# Fitting a nanobody to a helix-and-loop surface of PilT

This site on PilT, the bacterial twitching motility protein, posed a mixed chemical problem. Methionine, leucine and alanine side chains lay among acidic residues and stretches of accessible backbone. A binder had to cover the greasy parts without stranding the polar groups beside them, which are costly to take out of water unless they find new partners.

The target sequence: MRLLIDTHVLLWAMSGDKRLSKRAEATMLNADAVFVSAASIWEISIKSALGKLDADVKELVARMADAGFRELPVTAAHAATVRELPDIHRDPFDRMLVAQAITEPLRLLSDDDNVAKCTDLVIRV

The starting nanobody: QLQLVESGGGLVQAGGSMRLSCAASRNFVLMKMGWHRQAPGKQRELVAKIGIFGIEYADSVKGRFTISRDNTKNTVYLQMNSLKVEDTAVYYCAATVLLSGETYWGQGTQVTVSS

In silico complex, binder last:
Amino acid sequence: MRLLIDTHVLLWAMSGDKRLSKRAEATMLNADAVFVSAASIWEISIKSALGKLDADVKELVARMADAGFRELPVTAAHAATVRELPDIHRDPFDRMLVAQAITEPLRLLSDDDNVAKCTDLVIRV
Amino acid sequence: QLQLVESGGGLVQAGGSMRLSCAASRNFVLMKMGWHRQAPGKQRELVAKIGIFGIEYADSVKGRFTISRDNTKNTVYLQMNSLKVEDTAVYYCAATVLLSGETYWGQGTQVTVSS
Repeated sequence: MRLLIDTHVLLWAMSGDKRLSKRAEATMLNADAVFVSAASIWEISIKSALGKLDADVKELVARMADAGFRELPVTAAHAATVRELPDIHRDPFDRMLVAQAITEPLRLLSDDDNVAKCTDLVIRV
Repeated sequence: QLQLVESGGGLVQAGGSMRLSCAASRNFVLMKMGWHRQAPGKQRELVAKIGIFGIEYADSVKGRFTISRDNTKNTVYLQMNSLKVEDTAVYYCAATVLLSGETYWGQGTQVTVSS
């Protein structure tokens, strides 16, 4: 099983936040690979620039590989797939993650109800 | 049940180089991976670790040893350069799970540095 994780899961994992459940950690450990999207990094950069998130984005990117994550770039094919998604969820970053999960394919690890409504590829945590 | 298998040890002359490998039986994301060593008559000591909080080296190996990982192969490496007789030890790979703190150990690989 190959996983894509959403932005919240990434942030909790990288900060050692207790909101990362043992179930979420176990799901990642049992996967064959765990990917982090460039869309999540882009979202974090925006929130950091707006003062809504205290993160050193360059340090985060450097540490992702040290933590065992694999990078997933955003491609034109991913972007095109966004157009085909149901109009349930308005967050452009979450919509990109769903599109990437469908296109690759990957299972998407998320605790967000709206993301789960967009595709049956979601593993709720 | 994570299994760790070390390889690459052996006999090497002082000043030489050697690369150790630690293959994990499955994905090791969110694990703090490290190398420890135990010389005859001494306690096991940390050599290097890599994980969520970055890379750390023991003072005695800093500048000579490099830890790295290949996430596509579930493998951690220890590149050992400018080896000294004092580096002679059994080298162990270790993995520590982030939330539980549970640590898995390999069986070790012998490194012998001769003058």

Residues are numbered sequentially along each chain, not by an antibody scheme. All structures and effects described here were computed rather than measured, and rest on a prediction model's assessment of the interface.

At the start, the binder's CDR1 lay across target Met28, Leu29 and Phe69. CDR2 and nearby framework residues met the region around target Asp66, while CDR3 reached target Glu25. Each mutant was compared with its parent, the best design up to that point.

## 1. Leu99His

Leu99His, in the binder's CDR3, was predicted to be very helpful. Leucine had rested against target Glu25 and hydrogen-bonded to it only through the backbone. Histidine kept the packing and made the bond with its side chain, plausibly a better match for a carboxylate. CDR1 also resettled, losing some contacts while binder Phe28 gained target Ala67 and Gly68. This mutant became the parent.

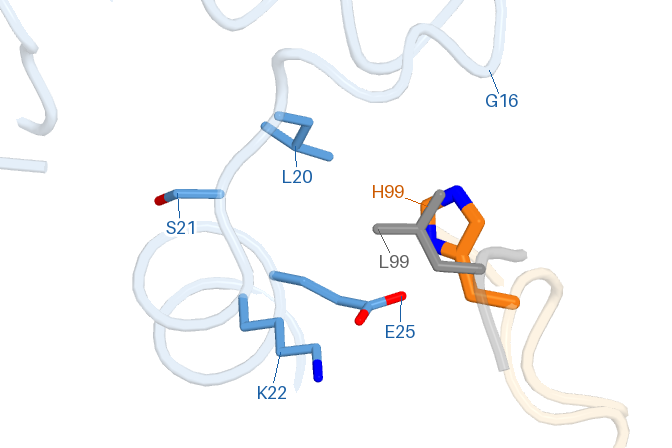
Leu99His near target Leu20, Lys22 and Glu25, with the old side chain gray, the new one orange and target residues blue. Only one of the repeated predictions is pictured each time, with dashes for its possible hydrogen bonds; some don't hold up in repeat predictions, and the text doesn't count them.

## 2. Asn27Leu

In CDR1, Asn27Leu was predicted to be very harmful. The asparagine had hydrogen-bonded to the backbone of target Met28 and Ala31, while its main chain paired with that of target Asp32. Leucine is similar in size but has no amide, which probably explains why the mutant could not be placed reliably.

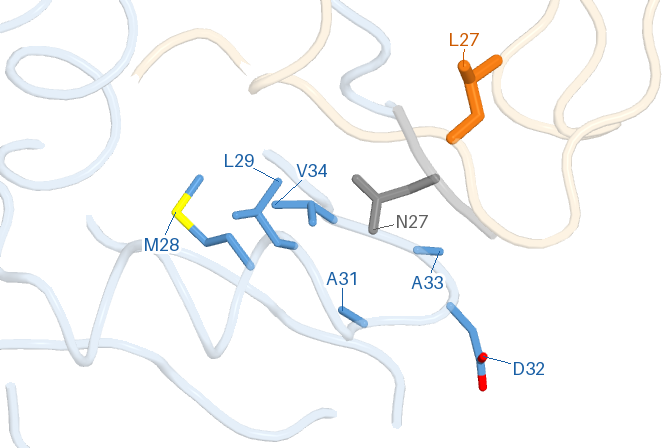
Asn27Leu, laid onto the parent's pose, beside target Met28, Ala31 and Asp32.

## 3. Thr96Val

The CDR3 edit Thr96Val was predicted to be harmless, with no real gain. Neither residue made a lasting contact with PilT, so exchanging a hydroxyl for a methyl apparently mattered little. The parent kept its threonine.

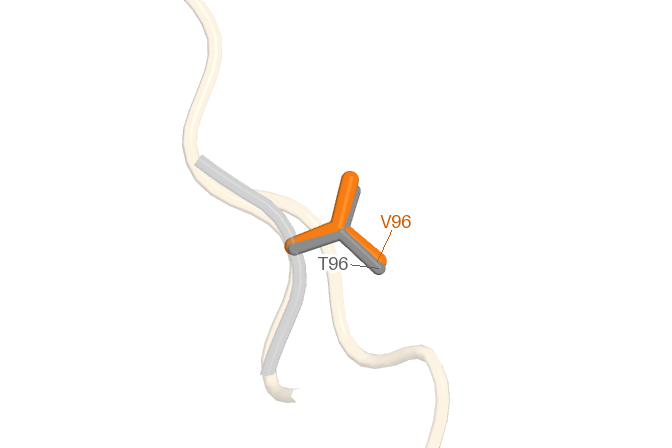
Thr96Val, with no target residue close enough to draw.

## 4. Val29Met

Val29Met, in CDR1, was predicted to do serious harm. Valine had nestled against target Val34, Gly68 and Phe69, whereas methionine left the binding mode uncertain. Both are hydrophobic, so the longer chain may simply have lacked room.

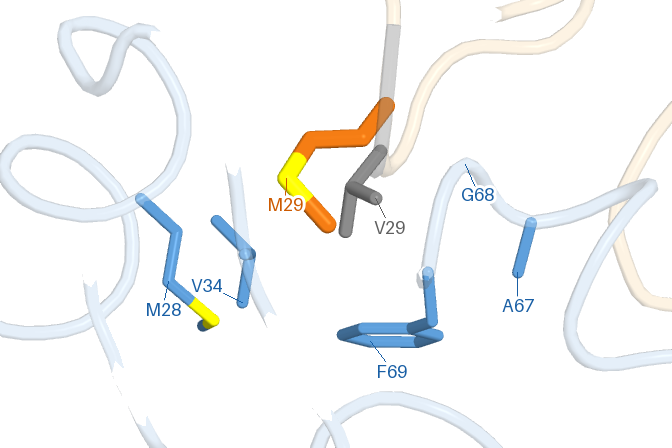
Val29Met beside target Val34, Gly68 and Phe69.

## 5. Gly51Asn

The prediction for Gly51Asn, in CDR2, was strongly harmful. Glycine had only grazed target Asp66 and Ala67, yet with asparagine no convincing complex emerged. A side chain here might crowd the target or disfavor a backbone turn that glycine makes easily.

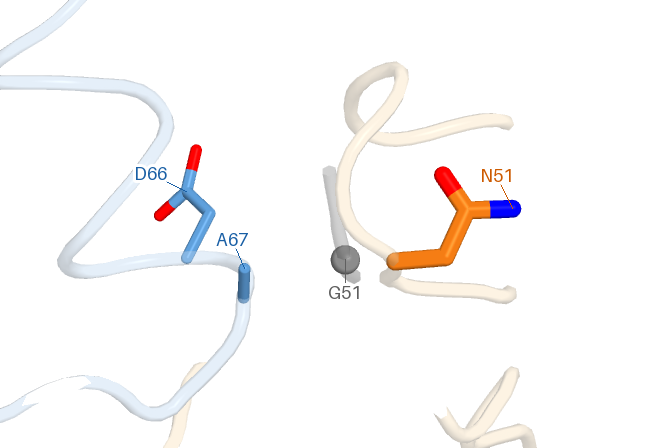
Gly51Asn next to target Asp66 and Ala67.

## 6. Ile50Lys

Ile50Lys, at the adjacent CDR2 position, was predicted to be very harmful. Isoleucine had leaned on target Asp66. Lysine could in principle pair with that acid, but the model found no dependable arrangement. The branched hydrocarbon may have supported the loop in a way that a flexible, charged chain could not.

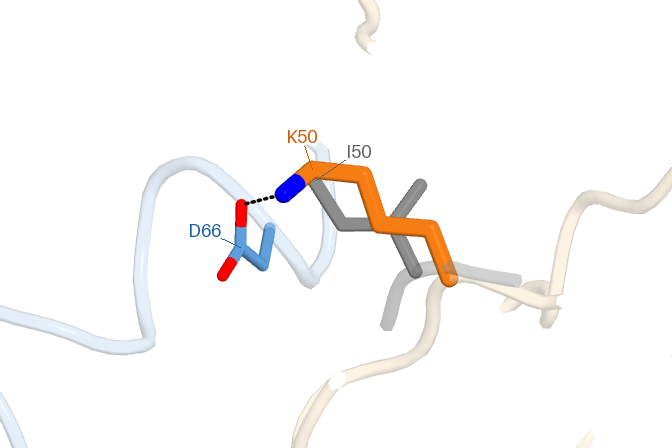
Ile50Lys beside target Asp66.

## 7. Gly51Val

Gly51Val was predicted to be severely harmful. The binder glycine's light touch on target Asp66 and Ala67 gave way to an unresolved pose. Since polar and nonpolar replacements fared alike, space or backbone geometry seemed a likelier cause than polarity.

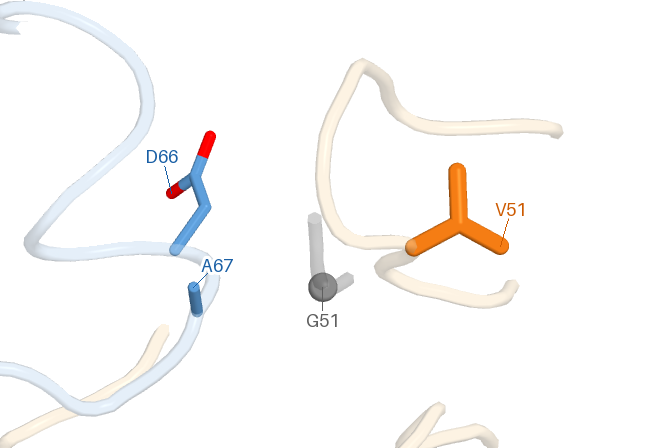
Gly51Val next to target Asp66 and Ala67.

## 8. Val29Ile

Val29Ile, which added a single carbon to CDR1, was predicted to be very harmful. Valine's fit against target Val34, Gly68 and Phe69 was replaced by no trustworthy docking at all. Together with the methionine result, this suggested a tight size limit, even with branching preserved.

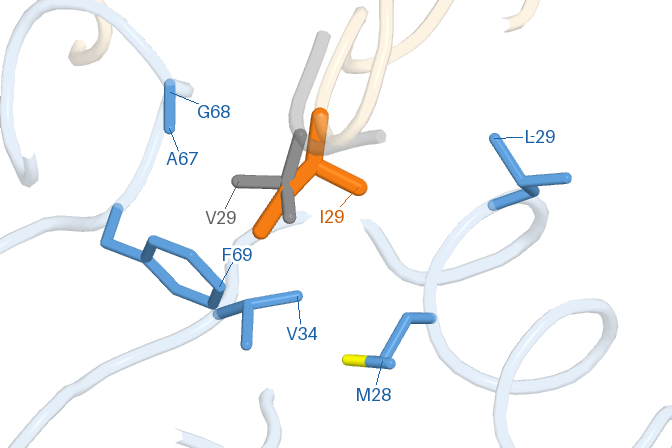
Val29Ile among target Met28, Val34, Gly68 and Phe69.

## 9. Ile52Val

Shortening a CDR2 side chain with Ile52Val was predicted to be highly harmful. Like isoleucine, valine touched target Met14 and Ala67 and made a backbone hydrogen bond to target Arg63, so local contacts did not explain the drop. The effect may have been indirect: binder Phe28 lost target Ala67, and binder Leu30 lost target Leu20 and Leu29.

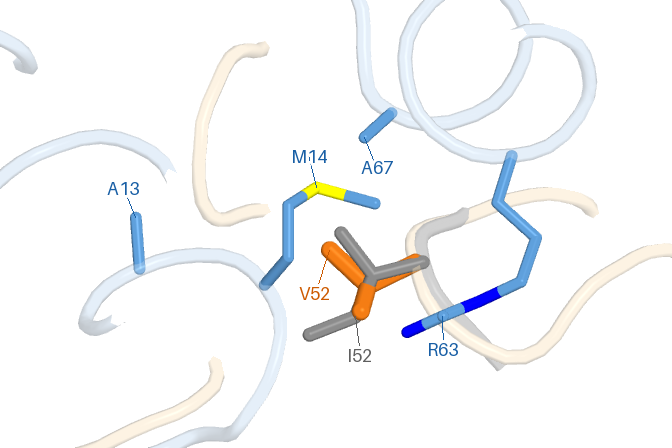
Ile52Val near target Met14, Arg63 and Ala67.

## 10. Ile55Thr

Ile55Thr, in CDR2, was predicted to be harmless, leaving the mutant about level with the parent. Both residues merely brushed target Asp66, consistent with a peripheral position that could accept a smaller, polar group. The edit was not kept.

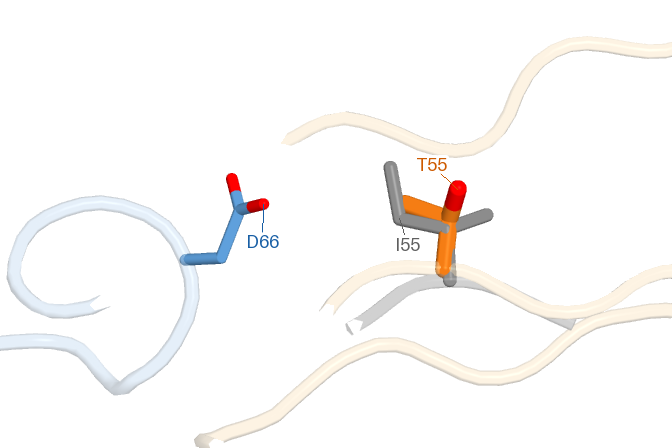
Ile55Thr near target Asp66.

## 11. His99Arg

His99Arg, in CDR3, was predicted to be helpful. Histidine had packed against target Glu25 and hydrogen-bonded to it. Arginine retained the packing, formed a salt bridge with Glu25 and reached the backbone of target Leu20 with a hydrogen bond. Its length and positive charge probably both contributed, and this mutant became the parent.

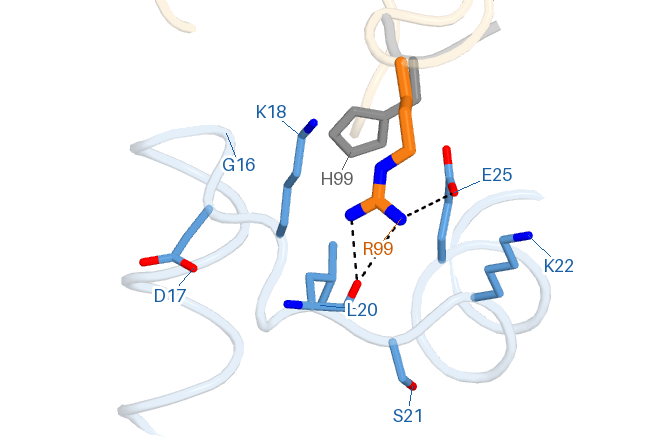
His99Arg near target Asp17, Leu20 and Glu25.

## 12. Leu30Ile

The CDR1 edit Leu30Ile was predicted to be very harmful. Leucine had filled a patch formed by target Ala13, Leu20, Glu25, Met28 and Leu29. Isoleucine lost that packing and showed only a main-chain hydrogen bond with target Ala67. As the two are isomers, shape was the likely cause: isoleucine branches closer to the backbone.

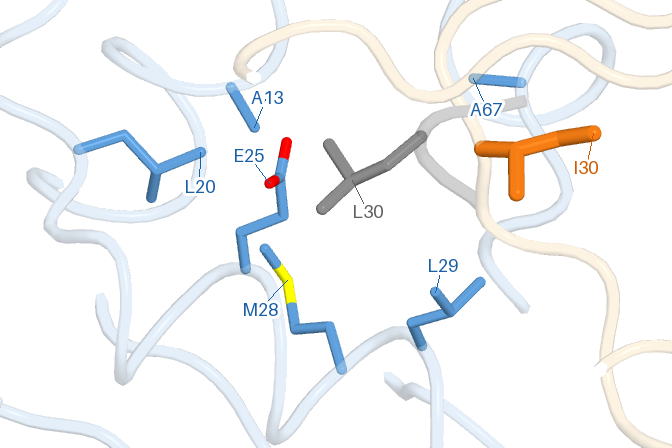
Leu30Ile among target Ala13, Leu20, Met28, Leu29 and Ala67.

## 13. Thr96Val

Made in the Arg99 parent, Thr96Val was predicted to be harmless. Binder position 96 still had no persistent contact with PilT. Binder Arg99 picked up a hydrogen bond to the backbone of target Asp17, but without overall benefit, and threonine stayed.

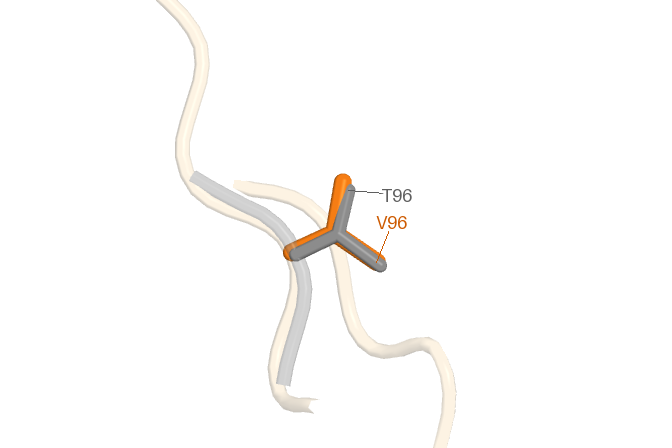
Thr96Val, with no target residue within drawing distance.

## 14. Asn27Trp

Asn27Trp was predicted to be strongly harmful. The binder's tryptophan lay against target Asp32 and Gly68 and hydrogen-bonded to the Gly68 backbone, but asparagine's bonds to target Met28, Ala31 and Asp32 were gone. As with leucine, added hydrophobic surface apparently could not replace that network.

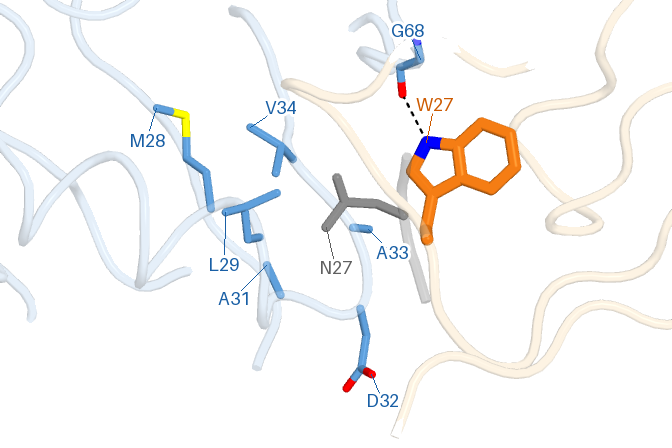
Asn27Trp near target Met28, Ala31, Asp32 and Gly68.

## 15. Gly54Leu

In CDR2, Gly54Leu was predicted to do great harm. The glycine had no consistent target contact, so lost contacts could not explain why the mutant's placement became uncertain. Leucine may have distorted the loop or added bulk where none fitted.

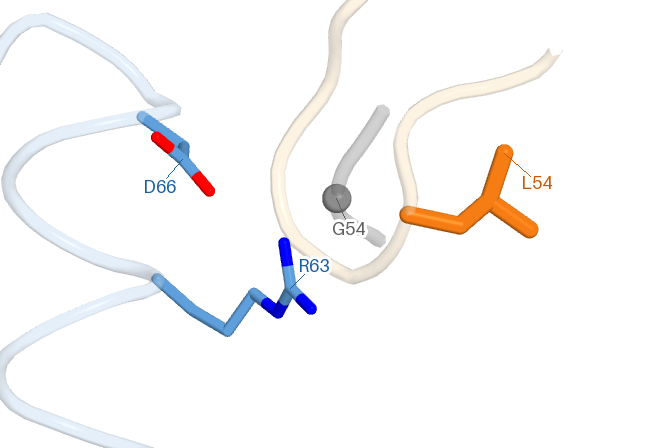
Gly54Leu with target Arg63 and Asp66.

## 16. Leu30Tyr

Leu30Tyr, in CDR1, was predicted to be very harmful. Tyrosine kept most of leucine's partners and added a main-chain bond with target Ala67, but lost target Leu29. Binder Asn27 also lost its backbone pairing with target Asp32, and binder Phe28 left Ala67. The isoleucine mutant had shown those same neighboring losses, suggesting that leucine's shape helped seat the whole loop.

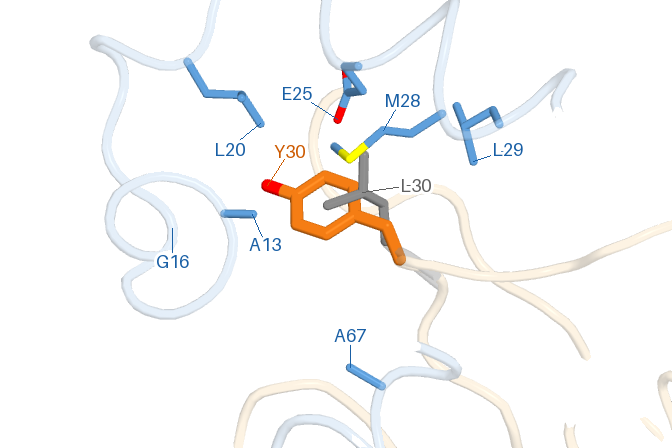
Leu30Tyr among target Ala13, Leu20, Glu25, Met28 and Leu29.

## 17. Arg99Tyr

The CDR3 edit Arg99Tyr was predicted to be highly harmful. Tyrosine lay against target Gly16, Leu20 and Glu25 and hydrogen-bonded to the backbone of target Asp17. The Glu25 salt bridge and the Leu20 hydrogen bond disappeared, however, along with some CDR1 contacts. Broader packing seemed a poor trade for charge pairing.

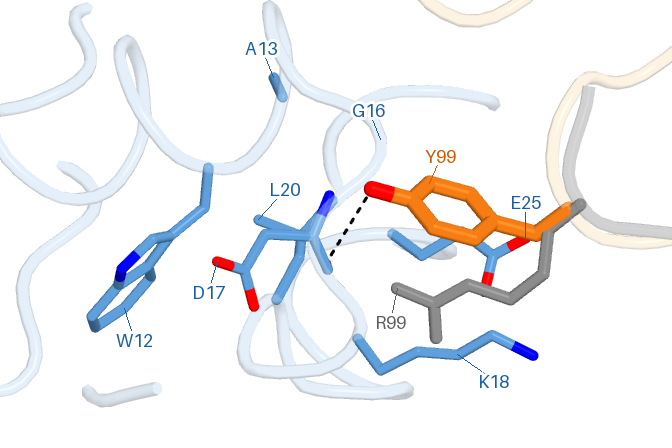
Arg99Tyr near target Gly16, Asp17, Leu20 and Glu25.

## What this target wants from a binder

The best design was mutant 11, predicted to be far better than the start. Its only net change was Leu99Arg, reached by way of histidine.

Its sequence: QLQLVESGGGLVQAGGSMRLSCAASRNFVLMKMGWHRQAPGKQRELVAKIGIFGIEYADSVKGRFTISRDNTKNTVYLQMNSLKVEDTAVYYCAATVLRSGETYWGQGTQVTVSS

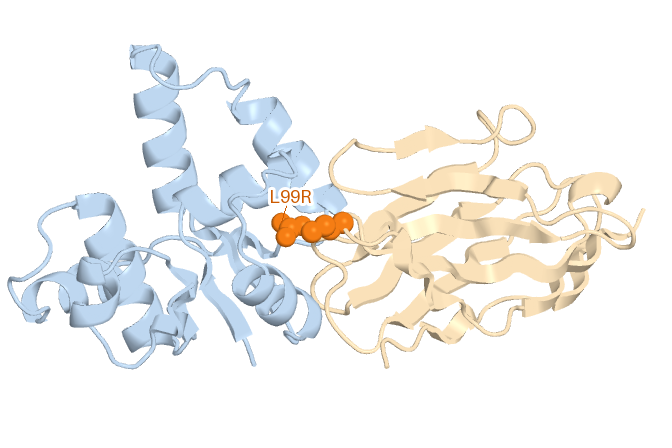
The final complex, with PilT pale blue, the nanobody pale orange and the Leu99Arg side chain as orange spheres.

The predictions favored an interface built on a closely fitted CDR1. That meant binder Asn27 to bond with the target's backbone, a compact Val29 against target Val34, Gly68 and Phe69, and Leu30 in the patch around target Leu20 and Met28. In CDR2 they favored isoleucine at 50 and 52 and glycine at 51 and 54. At binder position 99 they favored a side chain able to bond with target Glu25, with arginine the best of those tried.

Binder Arg26, Phe28, Met31 and Val97 also made contact, as did framework Arg69, Asn71 and Asn74, with Arg69 forming a salt bridge to target Asp66. None was edited, so their requirements remained untested. Binder positions 55 and 96 each tolerated the one replacement tried.

The predictions argued against adding side chains at the CDR2 glycines, putting lysine at 50 merely because an acid lay nearby, or trading the polar bonds at 27 and 99 for bulk. They also disfavored seemingly conservative swaps at 29, 30 and 52, where adding, moving or removing one carbon was enough to do large predicted harm.